# Antibody variants against B0R6T4

The target is the protein with UniProt accession B0R6T4: MARFGVDEAGKGPVLGSMFAAAVAGDPAAVPDGVADSKRLSADRRAELDDRVRASMRVGVAEVPVDRIDDPETDMNTLTVAAQADALGRVVADGMAGYVDAGDVNEQRFGRRVANRVAADVAVTAEHGADDEYDLVAAASIVAKVARDAHVDALAAAFDADIGSGYPSDSTTREFLAAYVREHGELPECARASWQTSRDALGAAEQSALDEF

The starting antibody Fv, numbered sequentially along each chain: VH: EVQLVESGGGLVKPGGSLRLSCAASGFIFSDALMSWVRQAPGKGLEWVGRIKSKMDGETTDYAAPVQGRFTISRDDSKNTLYLQMNSLKTEDTAVYYCTVEEQDEGYEFDFWGQGTLVTVSS VL: DVQMTQSPSSLSASVGDRVTITCRASQGISSALAWYQQRPGKAPNLLIYDASSLESGVPSRFSGSGSGTDFTLTISTLQPEDFATYYCQQANSFPLTFGQGTKVEIK

In silico complex, binder last:
């Protein structure tokens, strides 16, 4: 019986888009090795992504920076919308599956996702679902690969090493600091509503004042 | 399982200060939107204030009676929500509840701690 | 600020009774209305959100209805564990406000 799994990648970075992915099909057709997705190299993830796309139905949804920075929403709500969008591309009436819960209240998150999908589907949301269900782990890989490709494209566009795009990545913080110092503003790929972005702007202002 | 455990309540004189803590477990605290709700003895519920997640800017909102006197903060590394209460008044006497707020078409309180009593009395 | 008025403020009922509690908002709040149960000496628990959606683990004997300004909580067949105080809350705008509560007592 065909089932589905859904996950997202890139909820926490200061640079670039968030992605959600849905994978639908026979759970027995899921490639070996997806269960270790959090410990995989980028090359191994790309290989598994190719295999998942060859054997399963795949849907991907992107949430760009300008939607993330919209003050009228929040990341948990955007996660619901992205998962529902990705899921809606691959499901039909009567299908059931698991999603990785993107909010504290698992049942409410699952109902929110299901309510935004036109097809009549049974969604079960669980924290850590990518550790428990192979279809969710496969979706995690697809979302991460889409995120990785996005970050590579950003690095190429800026002709710079931008790191992973996460606040904890010193390369990402160095890129942000250098860009703000040179241009007096955040790069377009930066989530302006993130504290890391506000800190970079504040630090540049303070350095300018200290020079005078 | 979502668990919220408040602490730090006690007796304090008017004009004093007190800091409440709420230890959270059973969920990813850094993703959560958090609120404080209070209940004076024998009275109803009153929203005190809230704090958004770090990703949503950690912005705060406060009820008018506590604006400028109370400060909500969070430490995601310790899974802990704080309420700093300054310039306390007798009308601040209440049980203070830590809550997880849902922001979906509205602002509801999905999970509650058992509360900690603050008594402001001379 | 949106004022929330509950009715009645208290009621006495027997196990098995149908109980109806109403809540009225001073201005329109669409469906942004929650209901909470608070047993004596305990913290509140969410029963209903978005006017009519049941929270996980809440028995099906609880139901909510209404939109705009007038809302209703119904307990179809009152059980011994349902003797508690019930609060409505508008979830539409800050400051978030609660009704004064309805105490349901055994008789």
């Amino acid at each position: 019986m065909a089932r589905f799994g859904v996950d997202e990648a890139g909820k926490g970075p200061v640079l670039g888009s968030m992605f959600a992915a849905a994978v639908a099909g026979d759970p027995a057709a899921v490639p070996d090795g997806v269960a270790d997705s959090k410990r995989l190299s980028a090359d191994r993830r790309a290989e598994l992504d190719d295999r998942v796309r060859a054997s399963m139905r795949v849907g991907v949804a992107e949430v760009p920076v300008d939607r993330i920075d919209d003050p009228e929403t929040d990341m948990n709500t955007l996660t619901v919308a992205a998962q529902a969008d990705a899921l809606g591309r691959v499901v039909a009436d009567g299908m059931a599956g698991y999603v990785d819960a993107g909010d504290v209240n698992e049942q409410r998150f699952g109902r929110r996702v299901a309510n935004r999908v036109a097809a009549d589907v049974a969604v079960t949301a669980e924290h850590g679902a990518d550790d428990e269900y192979d279809l969710v782990a496969a979706a995690s890989i697809v979302a991460k690969v889409a995120r990785d490709a996005h970050v590579d494209a950003l690095a190429a566009a800026f002709d710079a090493d931008i790191g992973s795009g996460y606040p904890s990545d010193s390369t990402t913080r160095e890129f942000l600091a250098a860009y703000v110092r040179e241009h007096g503003e955040l790069p377009e790929c930066a989530r302006a509503s993130w504290q890391t972005s506000r800190d970079a702007l504040g630090a540049a202002e303070q350095s300018a004042l200290d020079e005078f | 399982e979502v668990q919220l455990v408040e602490s730090g309540g006690g007796l304090v004189k008017p004009g004093g200060s007190l800091r409440l803590s709420c230890a959270a477990s059973g969920f990813i605290f850094s993703d959560a939107l958090m609120s404080w709700v209070r209940q004076a003895p024998g009275k109803g519920l009153e929203w005190v204030g809230r704090i958004k997640s770090k990703m949503d800017g950690e912005t705060t909102d406060y009820a008018a009676p506590v604006q400028g006197r109370f400060t909500i903060s969070r430490d995601d590394s310790k899974n802990t929500l704080y309420l700093q209460m300054n310039s306390l008044k007798t009308e601040d006497t209440a049980v203070y509840y830590c809550t997880v707020e849902e922001q979906d078409e509205g602002y509801e309180f999905d999970f509650w701690g058992q509360g900690t009593l603050v008594t402001v009395s001379s | 600020d949106v004022q929330m008025t509950q009715s009645p403020s208290s009621l006495s009922a027997s196990v098995g009774d149908r109980v109806t509690i109403t809540c009225r908002a001073s201005q329109g709040i669409s469906s942004a209305l929650a209901w909470y149960q608070q047993r004596p000496g305990k913290a509140p628990n969410l029963l209903i959100y978005d006017a009519s959606s049941l929270e996980s683990g809440v028995p099906s004997r609880f139901s909510g209805s209404g939109s705009g300004t007038d809302f209703t909580l119904t307990i179809s067949t009152l059980q011994p564990e349902d003797f508690a105080t019930y609060y409505c809350q508008q979830a539409n705008s800050f400051p978030l406000t609660f009704g004064q509560g309805t105490k349901v007592e055994i008789k």

Every structure and effect described here comes from a computed prediction, not a measurement.

## Heavy-chain Gln103 to Arg and light-chain Leu54 to Met

Do these changes in CDR-H3 and CDR-L2 improve binding? No, they make predicted binding far worse, so the starting design remains the parent, the best variant so far and the basis of the next trial.

In the parent, heavy-chain Gln103 hydrogen-bonds to target Asp74 and, through its backbone, Thr77, while the backbone of light-chain Leu54 bonds to target Arg111. The variant cannot be placed reliably on the target, and neither change can be blamed alone.

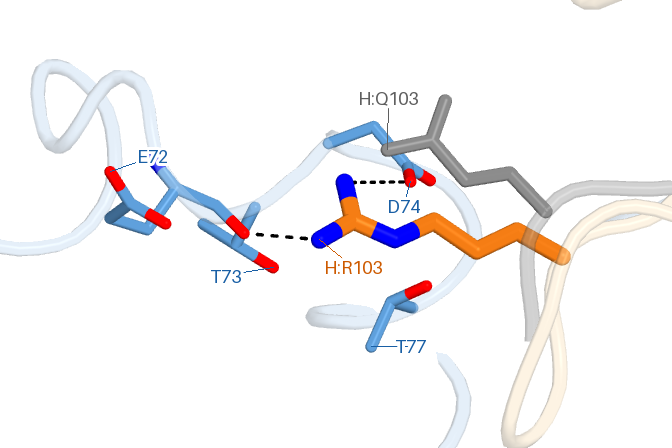
Heavy-chain Gln103 (gray) to Arg (orange), with target Glu72, Thr73, Asp74 and Thr77 in blue. These views use one predicted model apiece and draw its polar contacts as dashes; the text goes by what most predictions agree on, which may be fewer bonds.

## Heavy-chain Leu33 to Trp

Does this CDR-H1 change do anything to binding at all? Yes, it is predicted to strengthen it greatly, and the variant becomes the parent.

Leucine only grazes target Asn76, whereas tryptophan rests against target Asp74, suggesting that the broad ring fills space the smaller side chain leaves empty. Heavy-chain Gln103 also trades its hydrogen bonds with target Asp74 and Thr77 for one with Asn76.

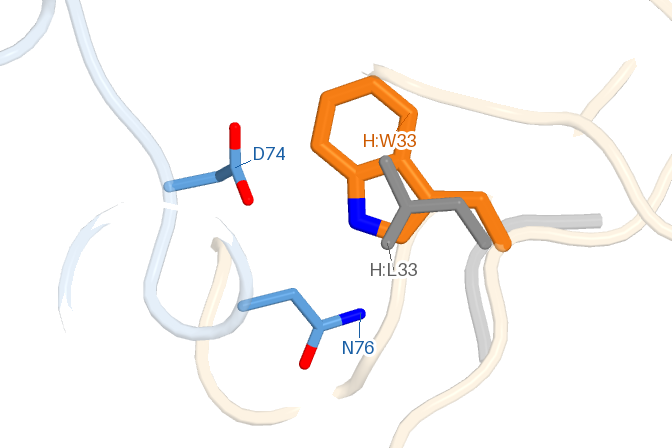
Heavy-chain Leu33 to Trp, with target Asp74 and Asn76.

## Heavy-chain Asp56 to Arg

Is this CDR-H2 variant a poorer binder than the parent? Yes, it is predicted to be far poorer, and Asp56 stays.

The aspartate lies against target Asp74, so a positive charge might seem more suitable. However, it also hydrogen-bonds to the backbone of target Met75. Arginine probably cannot replace that bond and may be too bulky, though no dependable model of this complex is available to check.

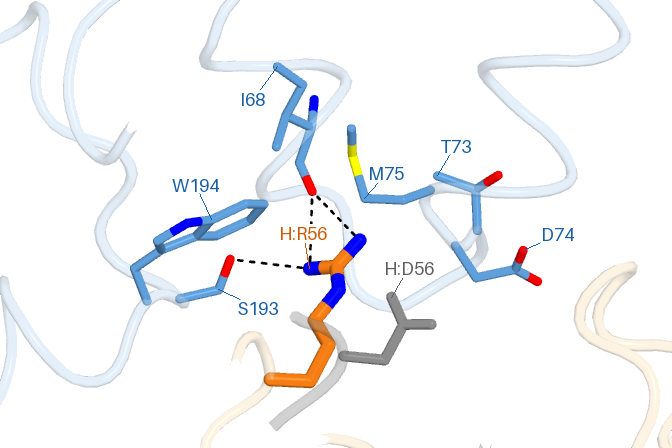
Heavy-chain Asp56 to Arg, with target Asp74, Met75, Ser193 and Trp194.

## Heavy-chain Asp110 to Asn

Does this CDR-H3 change improve binding? No, predicted binding is far worse, and the parent stands.

Aspartate hydrogen-bonds to target Asn105, while asparagine only skims Asn105 and Arg108. The two side chains are similar in size, so the negative charge, or the pair of oxygens that accept hydrogen bonds, probably matters here.

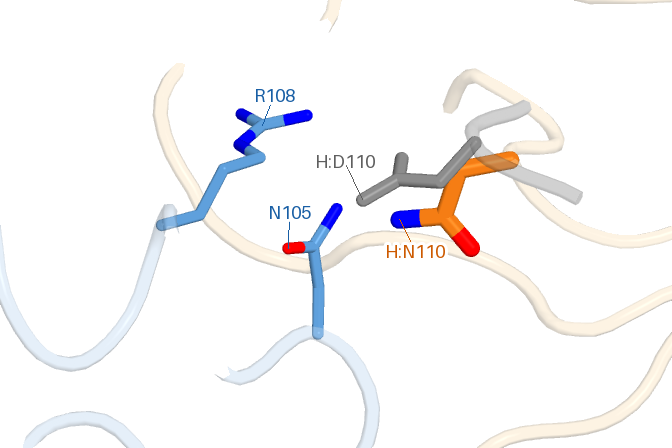
Heavy-chain Asp110 to Asn, with target Asn105 and Arg108.

## Heavy-chain Met55 to Ser

Does this CDR-H2 change affect binding at all? Yes, it sharply weakens predicted binding and is dropped.

Methionine nestles against target Lys11, Met75 and Trp194, but serine reaches only Lys11. A short polar side chain apparently leaves this largely hydrophobic patch uncovered. Contacts elsewhere also rearrange, including the loss of a backbone hydrogen bond from heavy-chain Asp31 to target Asn76.

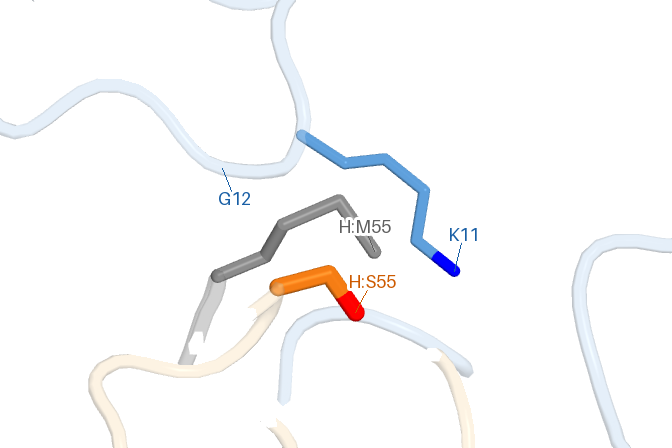
Heavy-chain Met55 to Ser, with target Lys11 and Gly12 and the old binder overlaid on the new pose.

## Heavy-chain Met55 to Trp

Is the variant with tryptophan here a poorer binder than the parent? No, it is predicted to be a better one and becomes the parent.

Tryptophan keeps the contacts with target Lys11, Met75 and Trp194 and adds Gly12. Together with the serine result, this suggests that the patch rewards a large nonpolar surface.

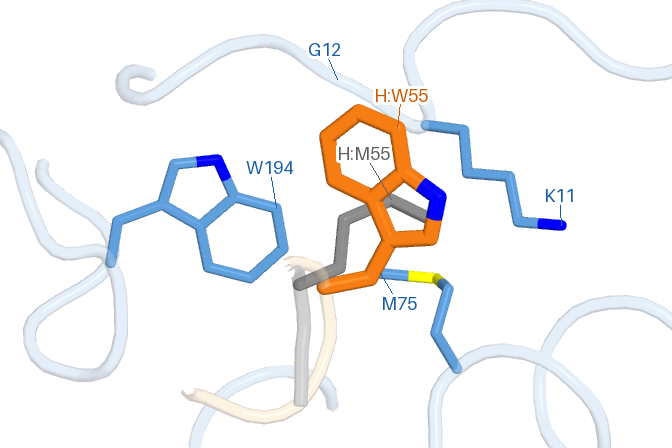
Heavy-chain Met55 to Trp, with target Lys11, Gly12, Met75 and Trp194.

## Heavy-chain Trp33 to Leu and Val100 to Asn

Do these changes in CDR-H1 and CDR-H3 improve binding? No, computed binding is far worse, and neither is kept.

Leucine gives up the ring's packing against target Asp74, while asparagine still contacts target Val104, as valine does. The earlier trial at position 33 suggests that losing tryptophan explains much of the drop, but asparagine's share is unknown.

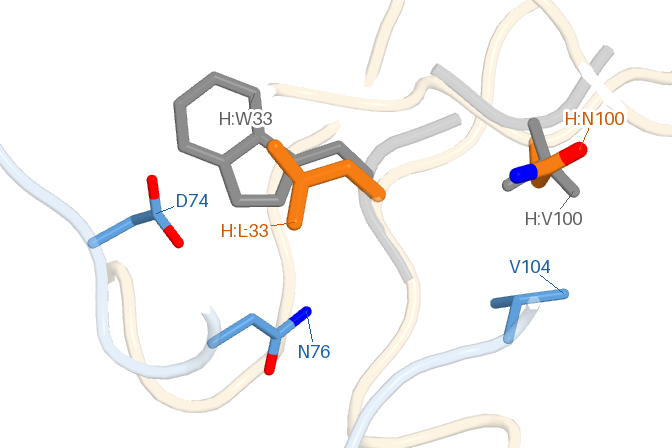
Heavy-chain Trp33 to Leu and Val100 to Asn, with target Asp74, Asn76 and Val104.

## Light-chain Tyr49 to Asn

Does this framework change do anything to binding? Yes, it is predicted to weaken it, so Tyr49 stays.

Tyrosine lies against target Arg108 and hydrogen-bonds to Arg111. Asparagine hardly reaches either, and light-chain Glu55 loses its bond to target Asn105. A flat ring tipped with a hydroxyl seems well suited to these arginines, and new heavy-chain salt bridges to them do not make up the loss.

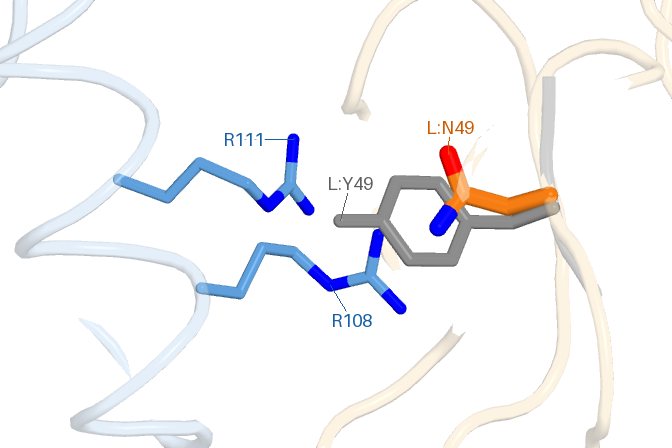
Light-chain Tyr49 to Asn, with target Arg108 and Arg111.

## Heavy-chain Val100 to Asn and Asp104 to Thr

Is this CDR-H3 variant a poorer binder than the parent? Yes, it is modelled as poorer, and both changes are dropped.

Heavy-chain Asp104 forms salt bridges with target Arg108 and Arg112. Threonine touches target Thr77 and hydrogen-bonds to Arg112, but has no charge. Asparagine again sets a polar amide against target Val104. Either change could account for the decline.

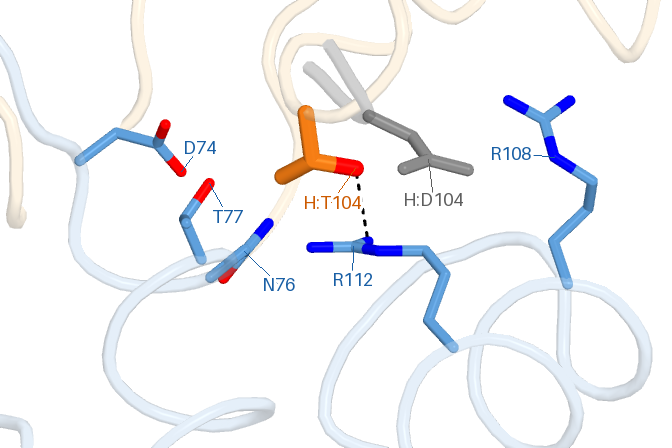
Heavy-chain Asp104 to Thr, with target Thr77, Arg108 and Arg112.

## Heavy-chain Val100 to Thr and Glu108 to Tyr

Does this CDR-H3 pair improve binding? Yes, predicted binding improves slightly, and both changes pass into the parent.

Threonine, shaped much like valine, stays against target Val104. Tyrosine forfeits the glutamate's salt bridge to target Arg108, but heavy-chain Asp110 gains one with that arginine. Heavy-chain Glu102 also no longer sits close to the like-charged target Asp103. These shifts may help, though neither change can be credited separately.

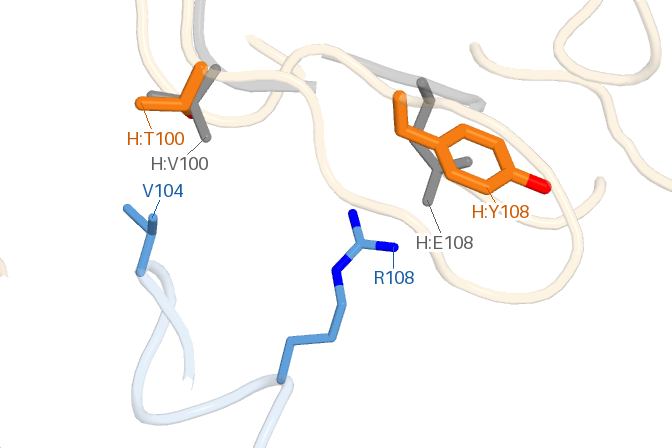
Heavy-chain Val100 to Thr and Glu108 to Tyr, with target Val104 and Arg108.

## Heavy-chain Gln103 to Asp

Does this CDR-H3 change have any effect on binding? Yes, it greatly weakens predicted binding, and Gln103 stays.

In the parent, glutamine rests on target Asp74 while its backbone bonds to target Arg112. Aspartate would put two negative charges side by side. Repulsion is plausible, but the variant's modelled placement is too uncertain to confirm it.

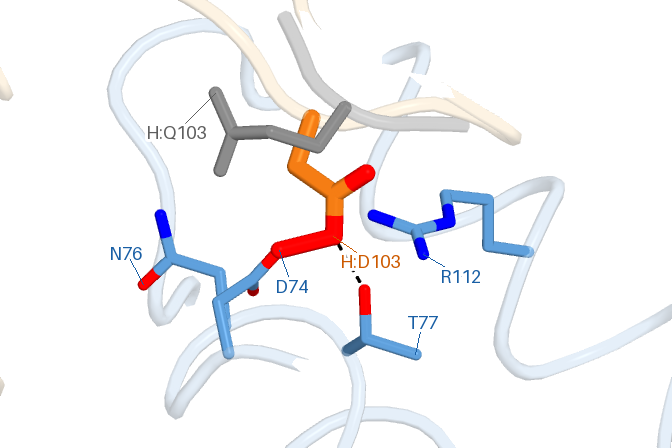
Heavy-chain Gln103 to Asp, with target Asp74, Asn76, Thr77 and Arg112.

## Light-chain Ser56 to Gln

Is this CDR-L2 variant a poorer binder than the parent? No, it is predicted to be about equivalent, and the parent is retained.

Both side chains touch target Gln107, so the extra length appears to add little. Elsewhere, the backbone of heavy-chain Gly57 loses its hydrogen bond to target Arg198 without evident cost.

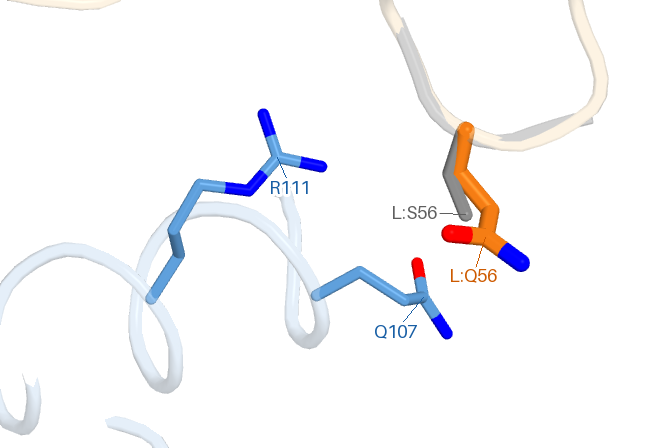
Light-chain Ser56 to Gln, with target Gln107 and Arg111.

## Heavy-chain Gly57 to Gln

Does this CDR-H2 change improve binding? No, it is roughly neutral in the prediction and is not kept.

Glycine's backbone bond to target Arg198 gives way to glutamine's packing against Ser193. Heavy-chain Trp55 loses contact with target Trp194, while heavy-chain Glu102 gains a salt bridge to target Arg112. The gains and losses may simply cancel.

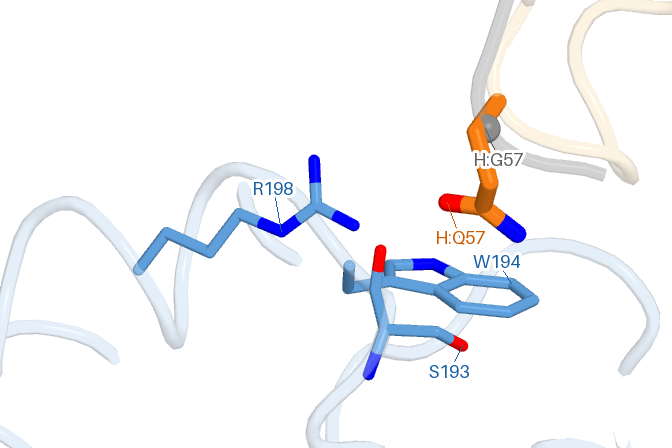
Heavy-chain Gly57 to Gln, with target Ser193, Trp194 and Arg198.

## Heavy-chain Phe111 to Arg

Does this CDR-H3 change do anything to binding at all? Yes, it is predicted to weaken it severely, so Phe111 stays.

Phenylalanine covers target Val104 and Asn105, whereas arginine finds no consistent partner. The antibody shifts, separating heavy-chain Phe27 from target Val104 and breaking the salt bridge between heavy-chain Asp31 and target Lys11. The ring probably anchors a nonpolar cluster that accommodates a charge poorly.

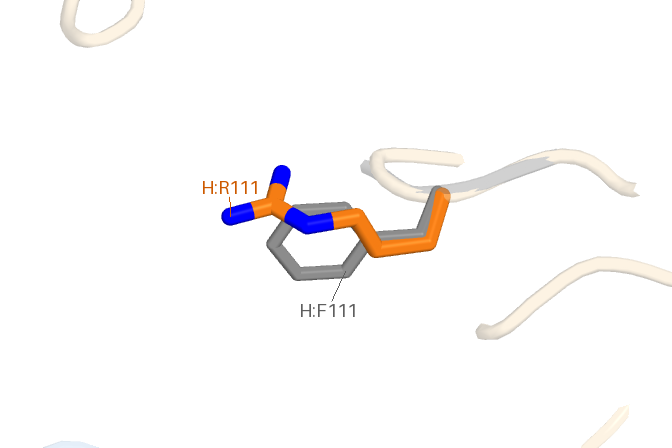
Heavy-chain Phe111 to Arg, with the old binder overlaid on the new pose.

## The resulting design

Which variant ranks best overall? It carries heavy-chain Leu33 to Trp, Met55 to Trp, Val100 to Thr and Glu108 to Tyr, and is predicted to bind far better than the start, with a confidently modelled interface.

Its sequence: VH: EVQLVESGGGLVKPGGSLRLSCAASGFIFSDAWMSWVRQAPGKGLEWVGRIKSKWDGETTDYAAPVQGRFTISRDDSKNTLYLQMNSLKTEDTAVYYCTTEEQDEGYYFDFWGQGTLVTVSS VL: DVQMTQSPSSLSASVGDRVTITCRASQGISSALAWYQQRPGKAPNLLIYDASSLESGVPSRFSGSGSGTDFTLTISTLQPEDFATYYCQQANSFPLTFGQGTKVEIK

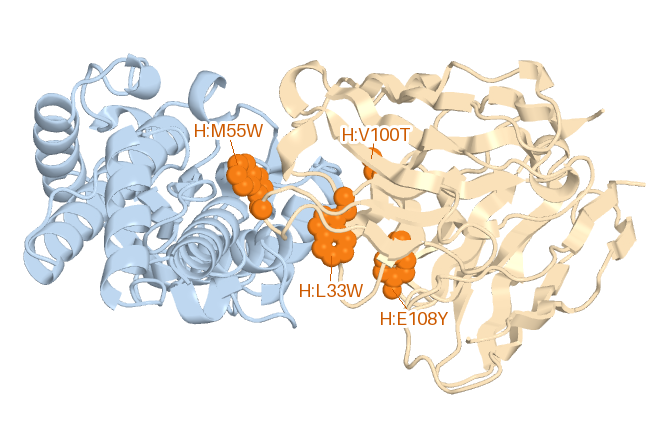
The final complex, with the target pale blue, the binder pale orange and side chains that differ from the start as orange spheres.

What does this target want from a binder? The predictions favor aromatic side chains at four positions: heavy-chain Trp33 against target Asp74, heavy-chain Trp55 against target Met75 and Trp194, heavy-chain Phe111 over target Val104, and light-chain Tyr49 beside target Arg108 and Arg111.

Among polar heavy-chain residues, they favor Asp56 at the backbone of target Met75, Asp110 near target Asn105 and Arg108, and neutral Gln103 beside target Asp74. Heavy-chain Asp104, which bridges two target arginines, is probably worth keeping too, although it is changed only as part of a pair.

Light-chain position 56 and heavy-chain position 57 tolerate glutamine without predicted gain. The predictions argue against shrinking the aromatic anchors, neutralizing heavy-chain Asp110, reversing the charge of heavy-chain Asp56, or placing aspartate at heavy-chain 103 or arginine at heavy-chain 111.